Designing a nanobody against bacterial 4-oxalomesaconate tautomerase

Target, 4-oxalomesaconate tautomerase: MTFDLASDLRAVPCILMRGGTSRGPFFLASDLPADIAARDRVLLAAMGSPDPRQIDGLGGAHPLTSKAGIVAPDTSGQADLAFTFAQLQPHADTVDTTPNCGNMLAAVVPFAIESGLIRPGADTTRVRVLTRNTGMLCDITVPTPGV

Starting nanobody, numbered sequentially along the chain: QVQLVESGGGLVQAGGSLRLSCAASGRTDIILTVGWFRQAPGKEREIVGAIRLTNGDTYYADSVRGRVTISRDYAQNTVYLQMNSLKPEDTAVYYCAAAKFIIVDDDIKPSDFDYWGQGTQVTVSS

Predicted structure:
């Protein structure tokens, strides 16, 4: 056995988050390949697509449970964070970043705190988020009491 | 992996102005917040102000509010501290510091910062 067996299995940090009625893994963009095709292969593998049962991944064998979020610091000067929503399908080898997802957007700031991108405020945390799918700016405030 | 170098310190008369520079080199892409701190003899290091490099939002401590401005030159990886109406109590060693995360709170502490410069002396004579 060589640890090129580790090249058949790659650890990518993520946090499984709930946003509204949606849930899915959230990733720091810095933990994913910069190349979009390579990034999408990581997302497909993580979700277990293509496979209708998604047995080898985090997907729930339904489009509603085949969603992922990607979060980065914003580099455009407009916001604190940039968010990319990724829609996957159990059966398909496609990653669709055209649509937005307001439910998954709700998890962006909690994820950024858990992942160490943001040190939260004492009572509330207000963060500006750029949605890369649609180019919209969102001001999000979450309660952070006792932090 | 990140180096910070302060410059621009010196002796200035009360009421005068001074601009400090913090030049960053190395892995500057990982830096999300820059802070300016100062330490007078016998005192603890205290925040002067900070800037979020993502959106340019600034914070200033109450003791210096209205007299200082933090700005950046993104192309040169440099952050500035402009100090006006200087007072003898502004005499201190001034440090720039950088953090790998965004700080959204007014309670900014030295322990929040991952990288530090060597400091530059500012002396305000009465």
């Amino acid at each position: 056995m060589t640890f090129d067996l580790a090249s058949d299995l790659r650890a990518v940090p993520c946090i499984l988050m709930r946003g509204g009625t949606s849930r899915g893994p959230f990733f720091l963009a810095s933990d994913l390949p910069a190349d979009i095709a390579a990034r999408d292969r990581v997302l497909l593998a993580a979700m277990g697509s293509p496979d209708p049962r998604q047995i080898d991944g985090l997907g729930g064998a339904h489009p509603l449970t085949s969603k992922a979020g990607i979060v980065a610091p914003d580099t455009s000067g407009q916001a604190d964070l940039a968010f990319t929503f990724a829609q996957l399908q159990p059966h398909a080898d496609t990653v669709d970043t055209t649509p937005n997802c307001g439910n998954m957007l709700a998890a962006v700031v909690p994820f950024a705190i858990e992942s160490g991108l943001i040190r939260p405020g004492a009572d509330t945390t207000r963060v500006r988020v750029l949605t890369r799918n649609t180019g919209m700016l969102c001001d999000i405030t979450v309660p952070t009491p006792g932090v | 992996q990140v180096q910070l170098v302060e410059s621009g310190g010196g002796l200035v008369q009360a009421g005068g102005s001074l601009r400090l520079s913090c030049a960053a080199s190395g892995r500057t892409d990982i830096i999300l917040t820059v802070g300016w701190f100062r330490q007078a003899p016998g005192k603890e290091r205290e925040i002067v102000g900070a800037i979020r490099l993502t959106n340019g939002d600034t914070y200033y401590a109450d003791s210096v509010r209205g007299r200082v401005t933090i700005s950046r030159d993104y192309a040169q990886n440099t952050v500035y501290l402009q100090m006006n109406s200087l007072k003898p109590e502004d005499t201190a060693v001034y440090y720039c510091a950088a953090a790998k995360f965004i700080i959204v709170d007014d309670d900014i502490k030295p322990s929040d910062f991952d990288y530090w410069g060597q400091g530059t002396q500012v002396t305000v004579s009465s």

Nothing here is measured; every structure and every effect on binding is a model's prediction.

1. The binder's Thr54 rests against target Asp80, and its Phe101 against target Leu117 and Arg119. How does predicted affinity change with asparagine in place of Thr54 and serine in place of Phe101? Result: It rises, and this candidate becomes the baseline. Asn54 hydrogen-bonds to the target backbone at Asp74 and Asp80, and Ser101 at Gly116. Polar groups may suit these loops, though neither substitution can be credited separately.

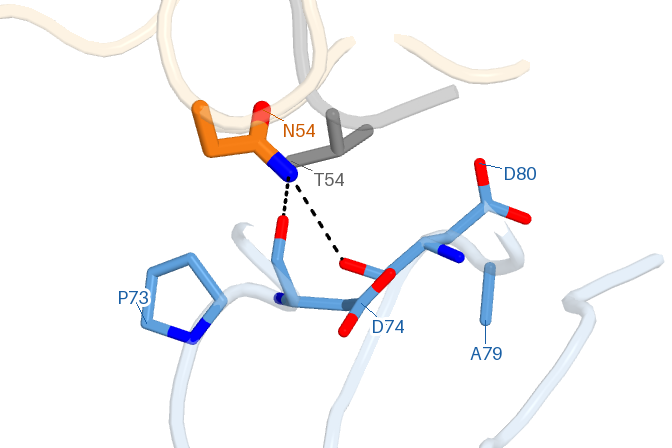
Asparagine (orange) in place of Thr54 (gray), with target Pro73, Asp74, Ala79 and Asp80 (blue). Here and below, any dashes link polar atoms that lie close in one sampled model; only those that persist from model to model count as bonds in the text.

2. Binder Asn54 and Ser101 bond to the target backbone, while the backbone of binder Asp112 bonds to target Arg119. Are serine in place of Asn54, threonine in place of Ser101 and glutamine in place of Asp112 tolerated? Result: No, much predicted affinity is lost. The bonds from these positions to target Asp80, Gly116 and Arg119 disappear, which probably contributes.

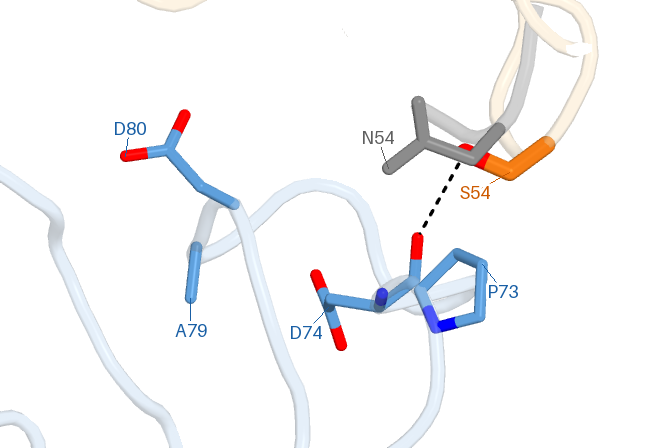
Serine in place of Asn54, with target Asp74 and Asp80.

3. Binder Asn54 bonds to target Asp74 and Asp80, and binder Ile102 touches target Pro73 and Ile118. Does a candidate with leucine in place of Asn54 and glutamate in place of Ile102 outperform the baseline? Result: No, it is predicted to underperform badly. No reliable complex emerges, perhaps because a charge now faces a nonpolar patch.

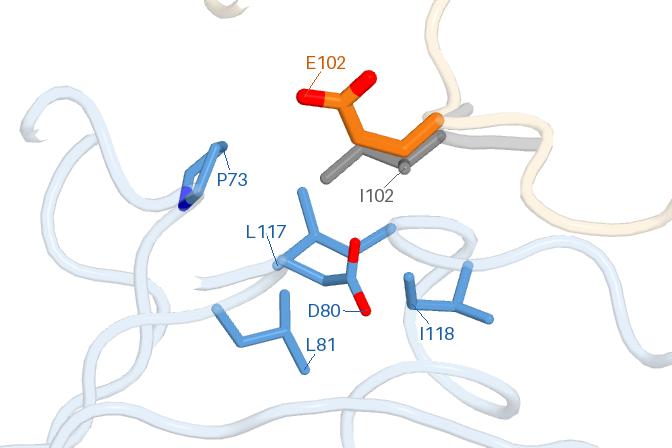
Glutamate in place of Ile102, with target Pro73, Asp80 and Ile118.

4. Binder Leu32 and Asn54 both touch target Pro73. Is the target held more firmly with arginine in place of Leu32 and leucine in place of Asn54? Result: No, far less firmly, by prediction. The binder cannot be placed with confidence, so contacts cannot tell us which substitution is responsible.

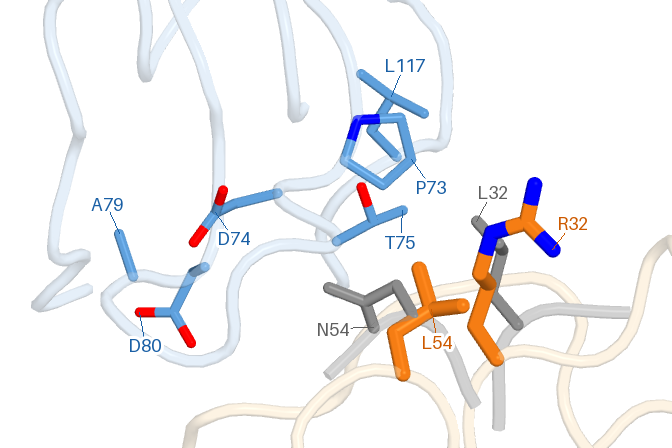
Arginine in place of Leu32 and leucine in place of Asn54, with target Pro73, Asp74 and Asp80.

5. Binder Asn55 hydrogen-bonds to the backbone of target Ala79. Does methionine in place of Asn55 gain or lose affinity? Result: It loses predicted affinity. Methionine lies against target Ala79 and Asp80 without the bond, suggesting that nonpolar contact is a poor exchange here.

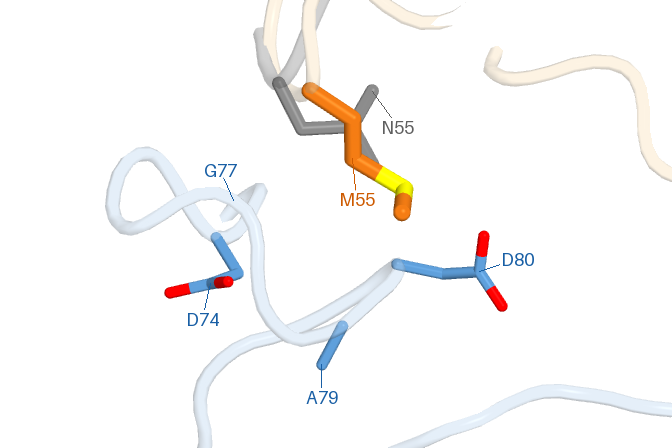
Methionine in place of Asn55, with target Ala79 and Asp80.

6. The baseline's Asn55 still bonds to target Ala79. How does binding shift, if at all, with glycine in place of Asn55? Result: Predicted binding shifts upward, giving a new baseline. Gly55 bonds backbone to backbone with target Ala79, and binder Arg52 gains a bond to the backbone of target Arg126, although Asn54 loses its bond to target Asp80. Removing the side chain may let the binder's loop fit more closely.

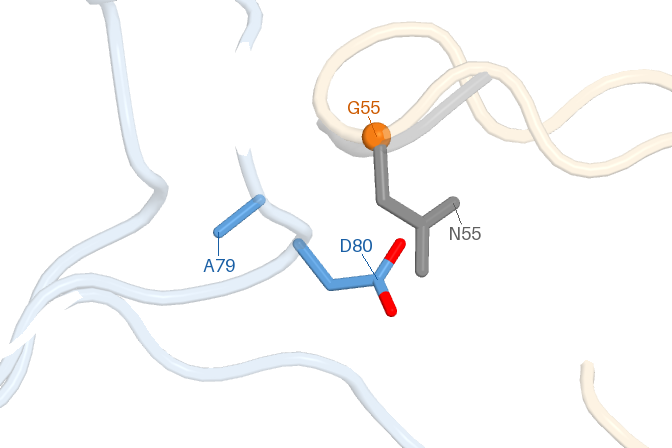
Glycine in place of Asn55, overlaid in the candidate's pose, with target Ala79 and Asp80.

7. Binder Arg52 forms a salt bridge with target Asp80, Ser101 bonds to target Gly116, and Ile102 nestles against target Asp80, Leu81 and Ile118. What happens to affinity with glutamate in place of Arg52, proline in place of Ser101 and leucine in place of Ile102? Result: Predicted affinity falls steeply. No dependable pose remains; repulsion between Glu52 and target Asp80 is one plausible cause.

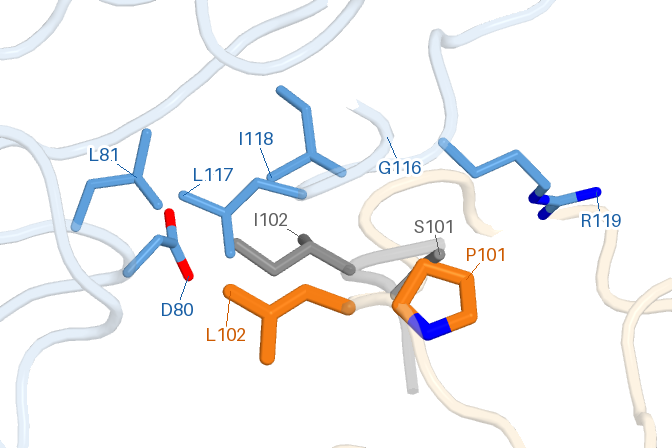
Proline in place of Ser101 and leucine in place of Ile102, with target Leu81, Gly116 and Ile118.

8. Binder Leu32 touches target Pro73, and Gly55 bonds to target Ala79. Can the binder accept isoleucine in place of Leu32 and leucine in place of Gly55 without losing affinity? Result: No, the predicted loss is large. The pose is uncertain. Bulk at position 55 may hurt, as methionine suggests, but isoleucine could also contribute.

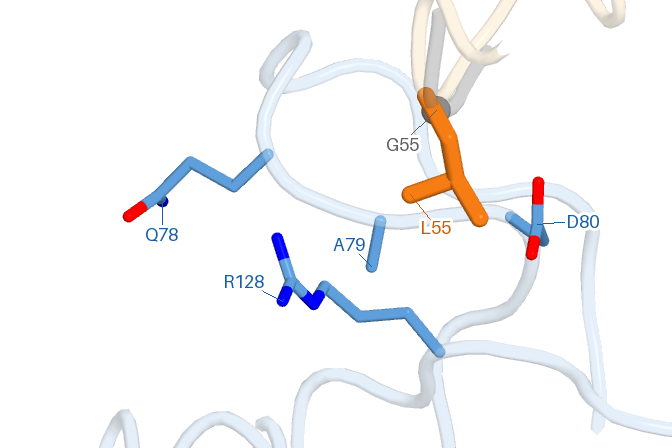
Leucine in place of Gly55, overlaid in the baseline's pose, with target Ala79 and Asp80.

9. Binder Asp57 sits near target Asp80, another negative charge. Does glutamate in place of Asp57 outperform the baseline? Result: No, they are predicted to perform alike, and the baseline stays. The longer side chain reaches target Arg126 to form a salt bridge, but it remains near Asp80, and binder Asp112 loses packing against target Arg119. These effects may cancel.

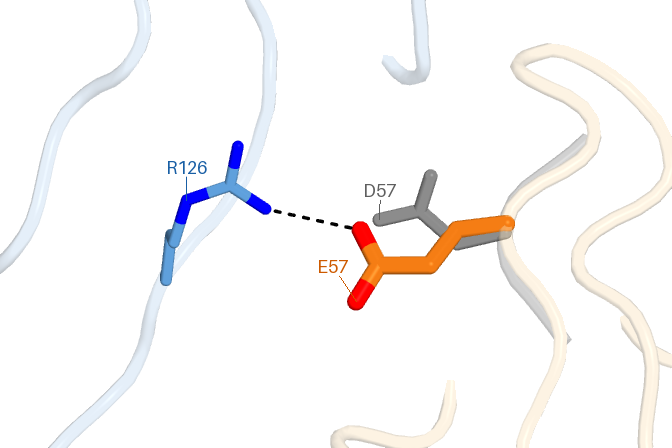
Glutamate in place of Asp57, with target Arg126.

10. Binder Arg52 pairs with target Asp80 and bonds to the backbone of target Arg126. Does asparagine in place of Arg52 leave the target bound more firmly? Result: No, modelled binding is far weaker. Asn52 makes no lasting contact, and Gly55 loses its bond to target Ala79. Arginine's reach and charge appear to anchor this binder loop.

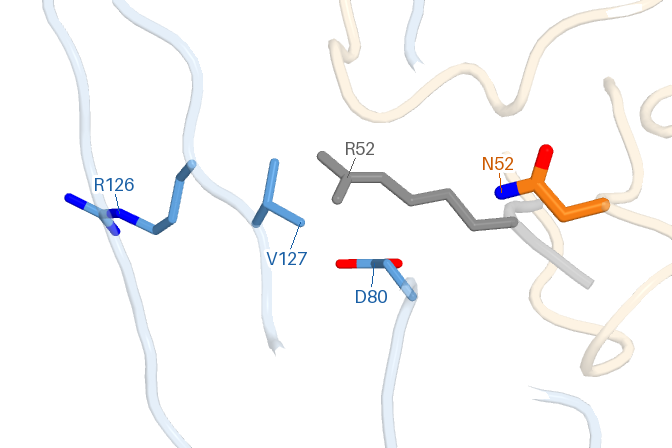
Asparagine in place of Arg52, with target Asp80 and Arg126.

11. Binder Asn54 touches target Asp74 and Asp80, Asp57 lies near that same Asp80, and Asp112 forms a salt bridge with target Arg119. Is affinity gained or lost with arginine in place of Asn54, glutamate in place of Asp57 and phenylalanine in place of Asp112? Result: Predicted affinity is gained, and all three enter the baseline. Arg54 keeps a bond to the backbone of target Asp74 and adds contact with Pro73; its charge may suit the acidic surroundings. Phe112 lies against target Arg119. Glu57 made little difference alone, so the other two are likelier contributors.

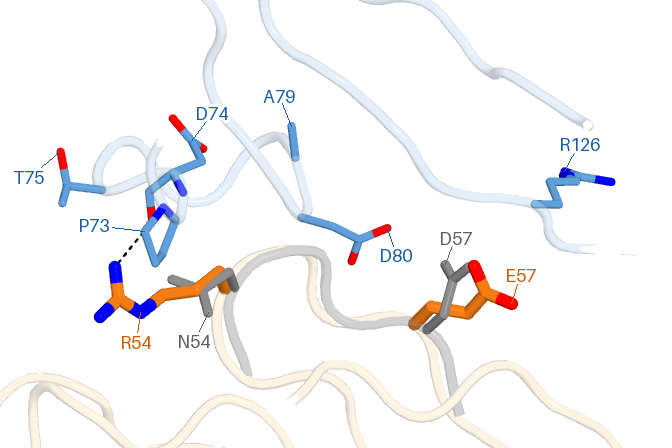
Arginine in place of Asn54 and glutamate in place of Asp57, with target Asp74, Asp80 and Arg126.

12. Binder Arg52 holds target Asp80 and Arg126, Phe112 touches target Arg119, and binder Asp106 has no regular partner. Which way, if any, does binding move with tyrosine in place of Arg52, proline in place of Asp106 and leucine in place of Phe112? Result: Predicted binding moves sharply downward. No trustworthy pose is found, and losing Arg52's salt bridge is a likely factor.

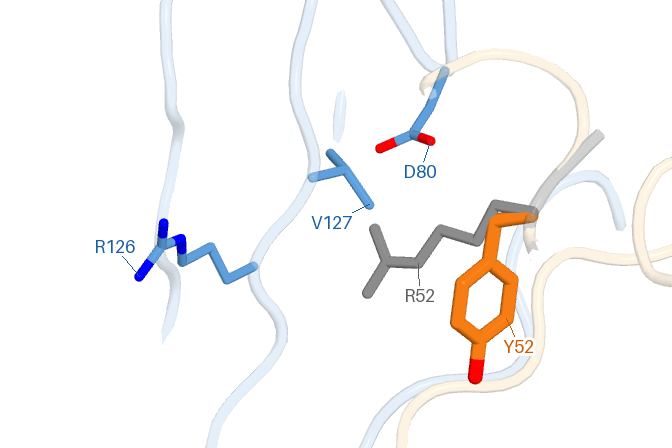
Tyrosine in place of Arg52, overlaid in the baseline's pose, with target Asp80 and Arg126.

13. Binder Leu32 meets target Pro73, while Ser111 grazes target Arg119 and Phe112 rests on it. How does affinity respond to aspartate in place of Leu32, isoleucine in place of Ser111 and leucine in place of Phe112? Result: Predicted affinity falls greatly. The binder docks differently, with Ile111 on target Cys138, Leu112 on target Gly102 and Met136, and Asp32 lacking a steady partner. The substitutions may together undermine the original fit.

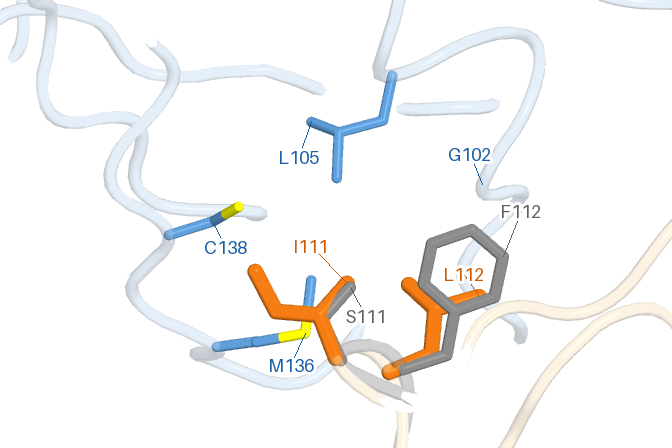
Isoleucine in place of Ser111 and leucine in place of Phe112, overlaid in the candidate's pose, with target Gly102, Met136 and Cys138.

14. Binder Arg54 lies along target Pro73, Asp74 and Asp80, bonding to Asp74's backbone. Is tryptophan in place of Arg54 tolerated? Result: Yes, predicted affinity is about unchanged, and the baseline keeps arginine. Trp54 leans on target Asp74 and Thr75, and binder Val104 gains contact with target Pro120. Packing may make up for the missing charge and hydrogen bond.

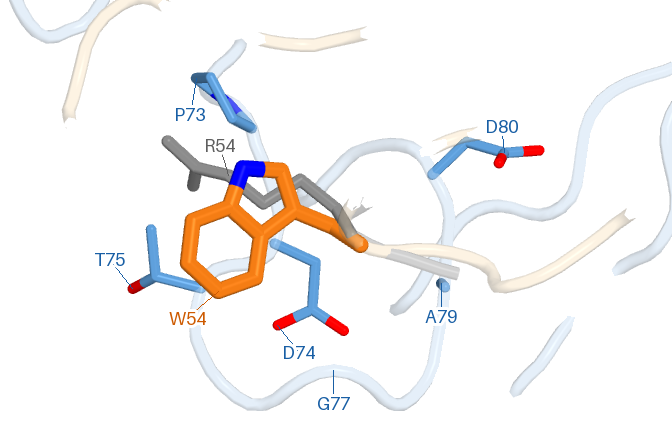
Tryptophan in place of Arg54, with target Asp74 and Thr75.

15. Binder Leu32 contacts target Pro73, and Arg52 links target Asp80 and Arg126. Does a candidate with glycine in place of Leu32 and threonine in place of Arg52 beat the baseline? Result: No, it is predicted to trail far behind. Its placement is unresolved, but short, neutral threonine presumably cannot take over arginine's role.

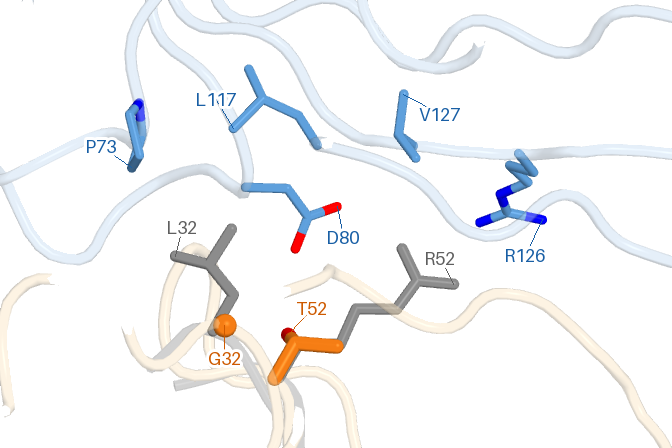
Glycine in place of Leu32 and threonine in place of Arg52, overlaid in the baseline's pose, with target Pro73 and Asp80.

16. Binder Leu32 and Phe112 touch target Pro73 and Arg119, respectively. Is the grip firmer with valine in place of Leu32 and asparagine in place of Phe112? Result: No, the computed grip is much weaker. Both smaller side chains might sacrifice packing, though there is no reliable structure to show it.

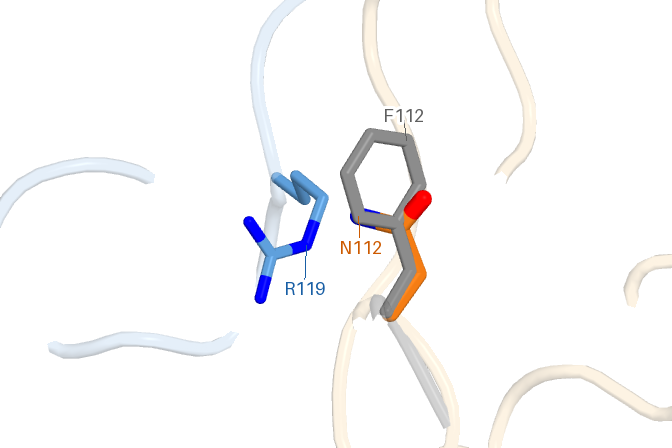
Asparagine in place of Phe112, overlaid in the baseline's pose, with target Arg119.

17. Binder Ile102 fits against target Asp80, Leu81 and Ile118, and its backbone pairs with target Leu117 and Arg119. Does glutamate in place of Ile102, on its own, gain or lose affinity? Result: It loses a great deal of predicted affinity. No convincing pose survives, probably because an acid is unwelcome among nonpolar residues and beside Asp80. This substitution could also account for candidate 3.

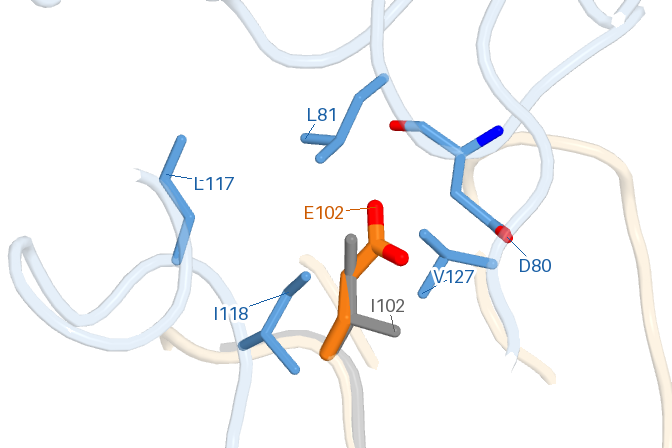
Glutamate in place of Ile102, overlaid in the baseline's pose, with target Asp80, Leu81 and Ile118.

18. Binder Arg52 engages target Asp80 and Arg126, and Gly55 bonds to target Ala79. How does binding shift, if at all, with proline in place of Arg52 and leucine in place of Gly55? Result: Predicted binding shifts far downward. Pro52 has no stable contact, Leu55 touches target Ser76 instead, and Arg54 loses packing against target Asp74 and Asp80. The binder's loop seems to lose its footing.

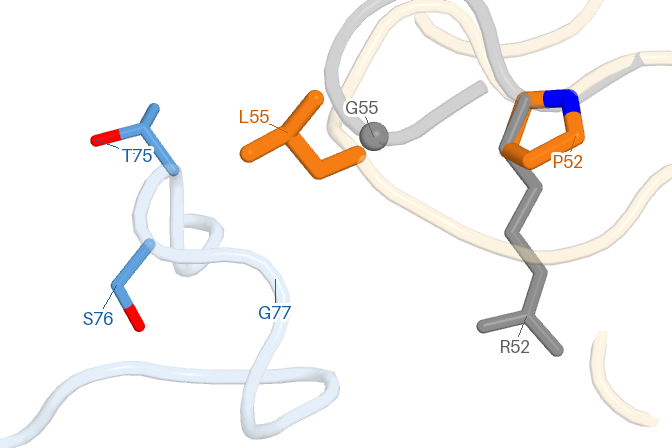
Proline in place of Arg52 and leucine in place of Gly55, overlaid in the candidate's pose, with target Thr75, Ser76 and Gly77.

The best design is candidate 11, which is predicted to bind far better than the starting nanobody. It carries Ser101 from candidate 1, Gly55 from candidate 6, and its own Arg54, Glu57 and Phe112.

Final sequence: QVQLVESGGGLVQAGGSLRLSCAASGRTDIILTVGWFRQAPGKEREIVGAIRLRGGETYYADSVRGRVTISRDYAQNTVYLQMNSLKPEDTAVYYCAAAKSIIVDDDIKPSFFDYWGQGTQVTVSS

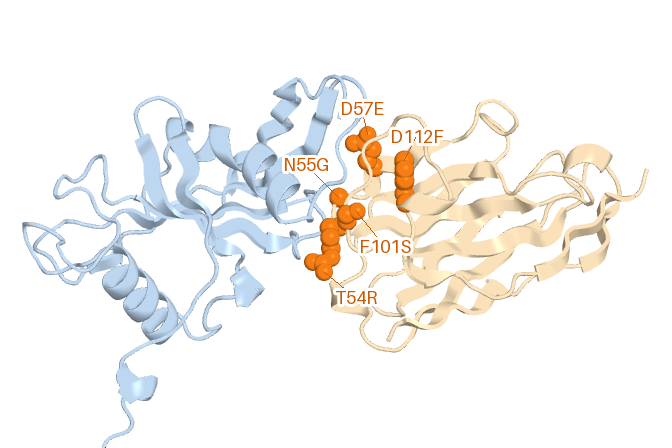
The final complex, with the target pale blue, the binder pale orange and side chains that differ from the start as orange spheres.

What, then, does this target want from a binder? The predictions favor two anchors: arginine at binder position 52, reaching target Asp80 and the backbone of Arg126, and nonpolar isoleucine at 102, set against target Leu81 and Ile118. Backbone hydrogen bonds from Ile102 and Val104 to the target loop around Arg119 accompany them. At binder position 55, they favor glycine, bonded to the backbone of target Ala79.

Binder position 54 is more permissive, with arginine and tryptophan faring alike, and 57 accepts either acid. Leu32 on target Pro73, Ser101 on target Ile118 and Phe112 on target Arg119 are reasonable to keep, although none is tested alone. The predictions most clearly disfavor giving up Arg52, putting a negative charge at 102, or placing a bulky nonpolar side chain at 55.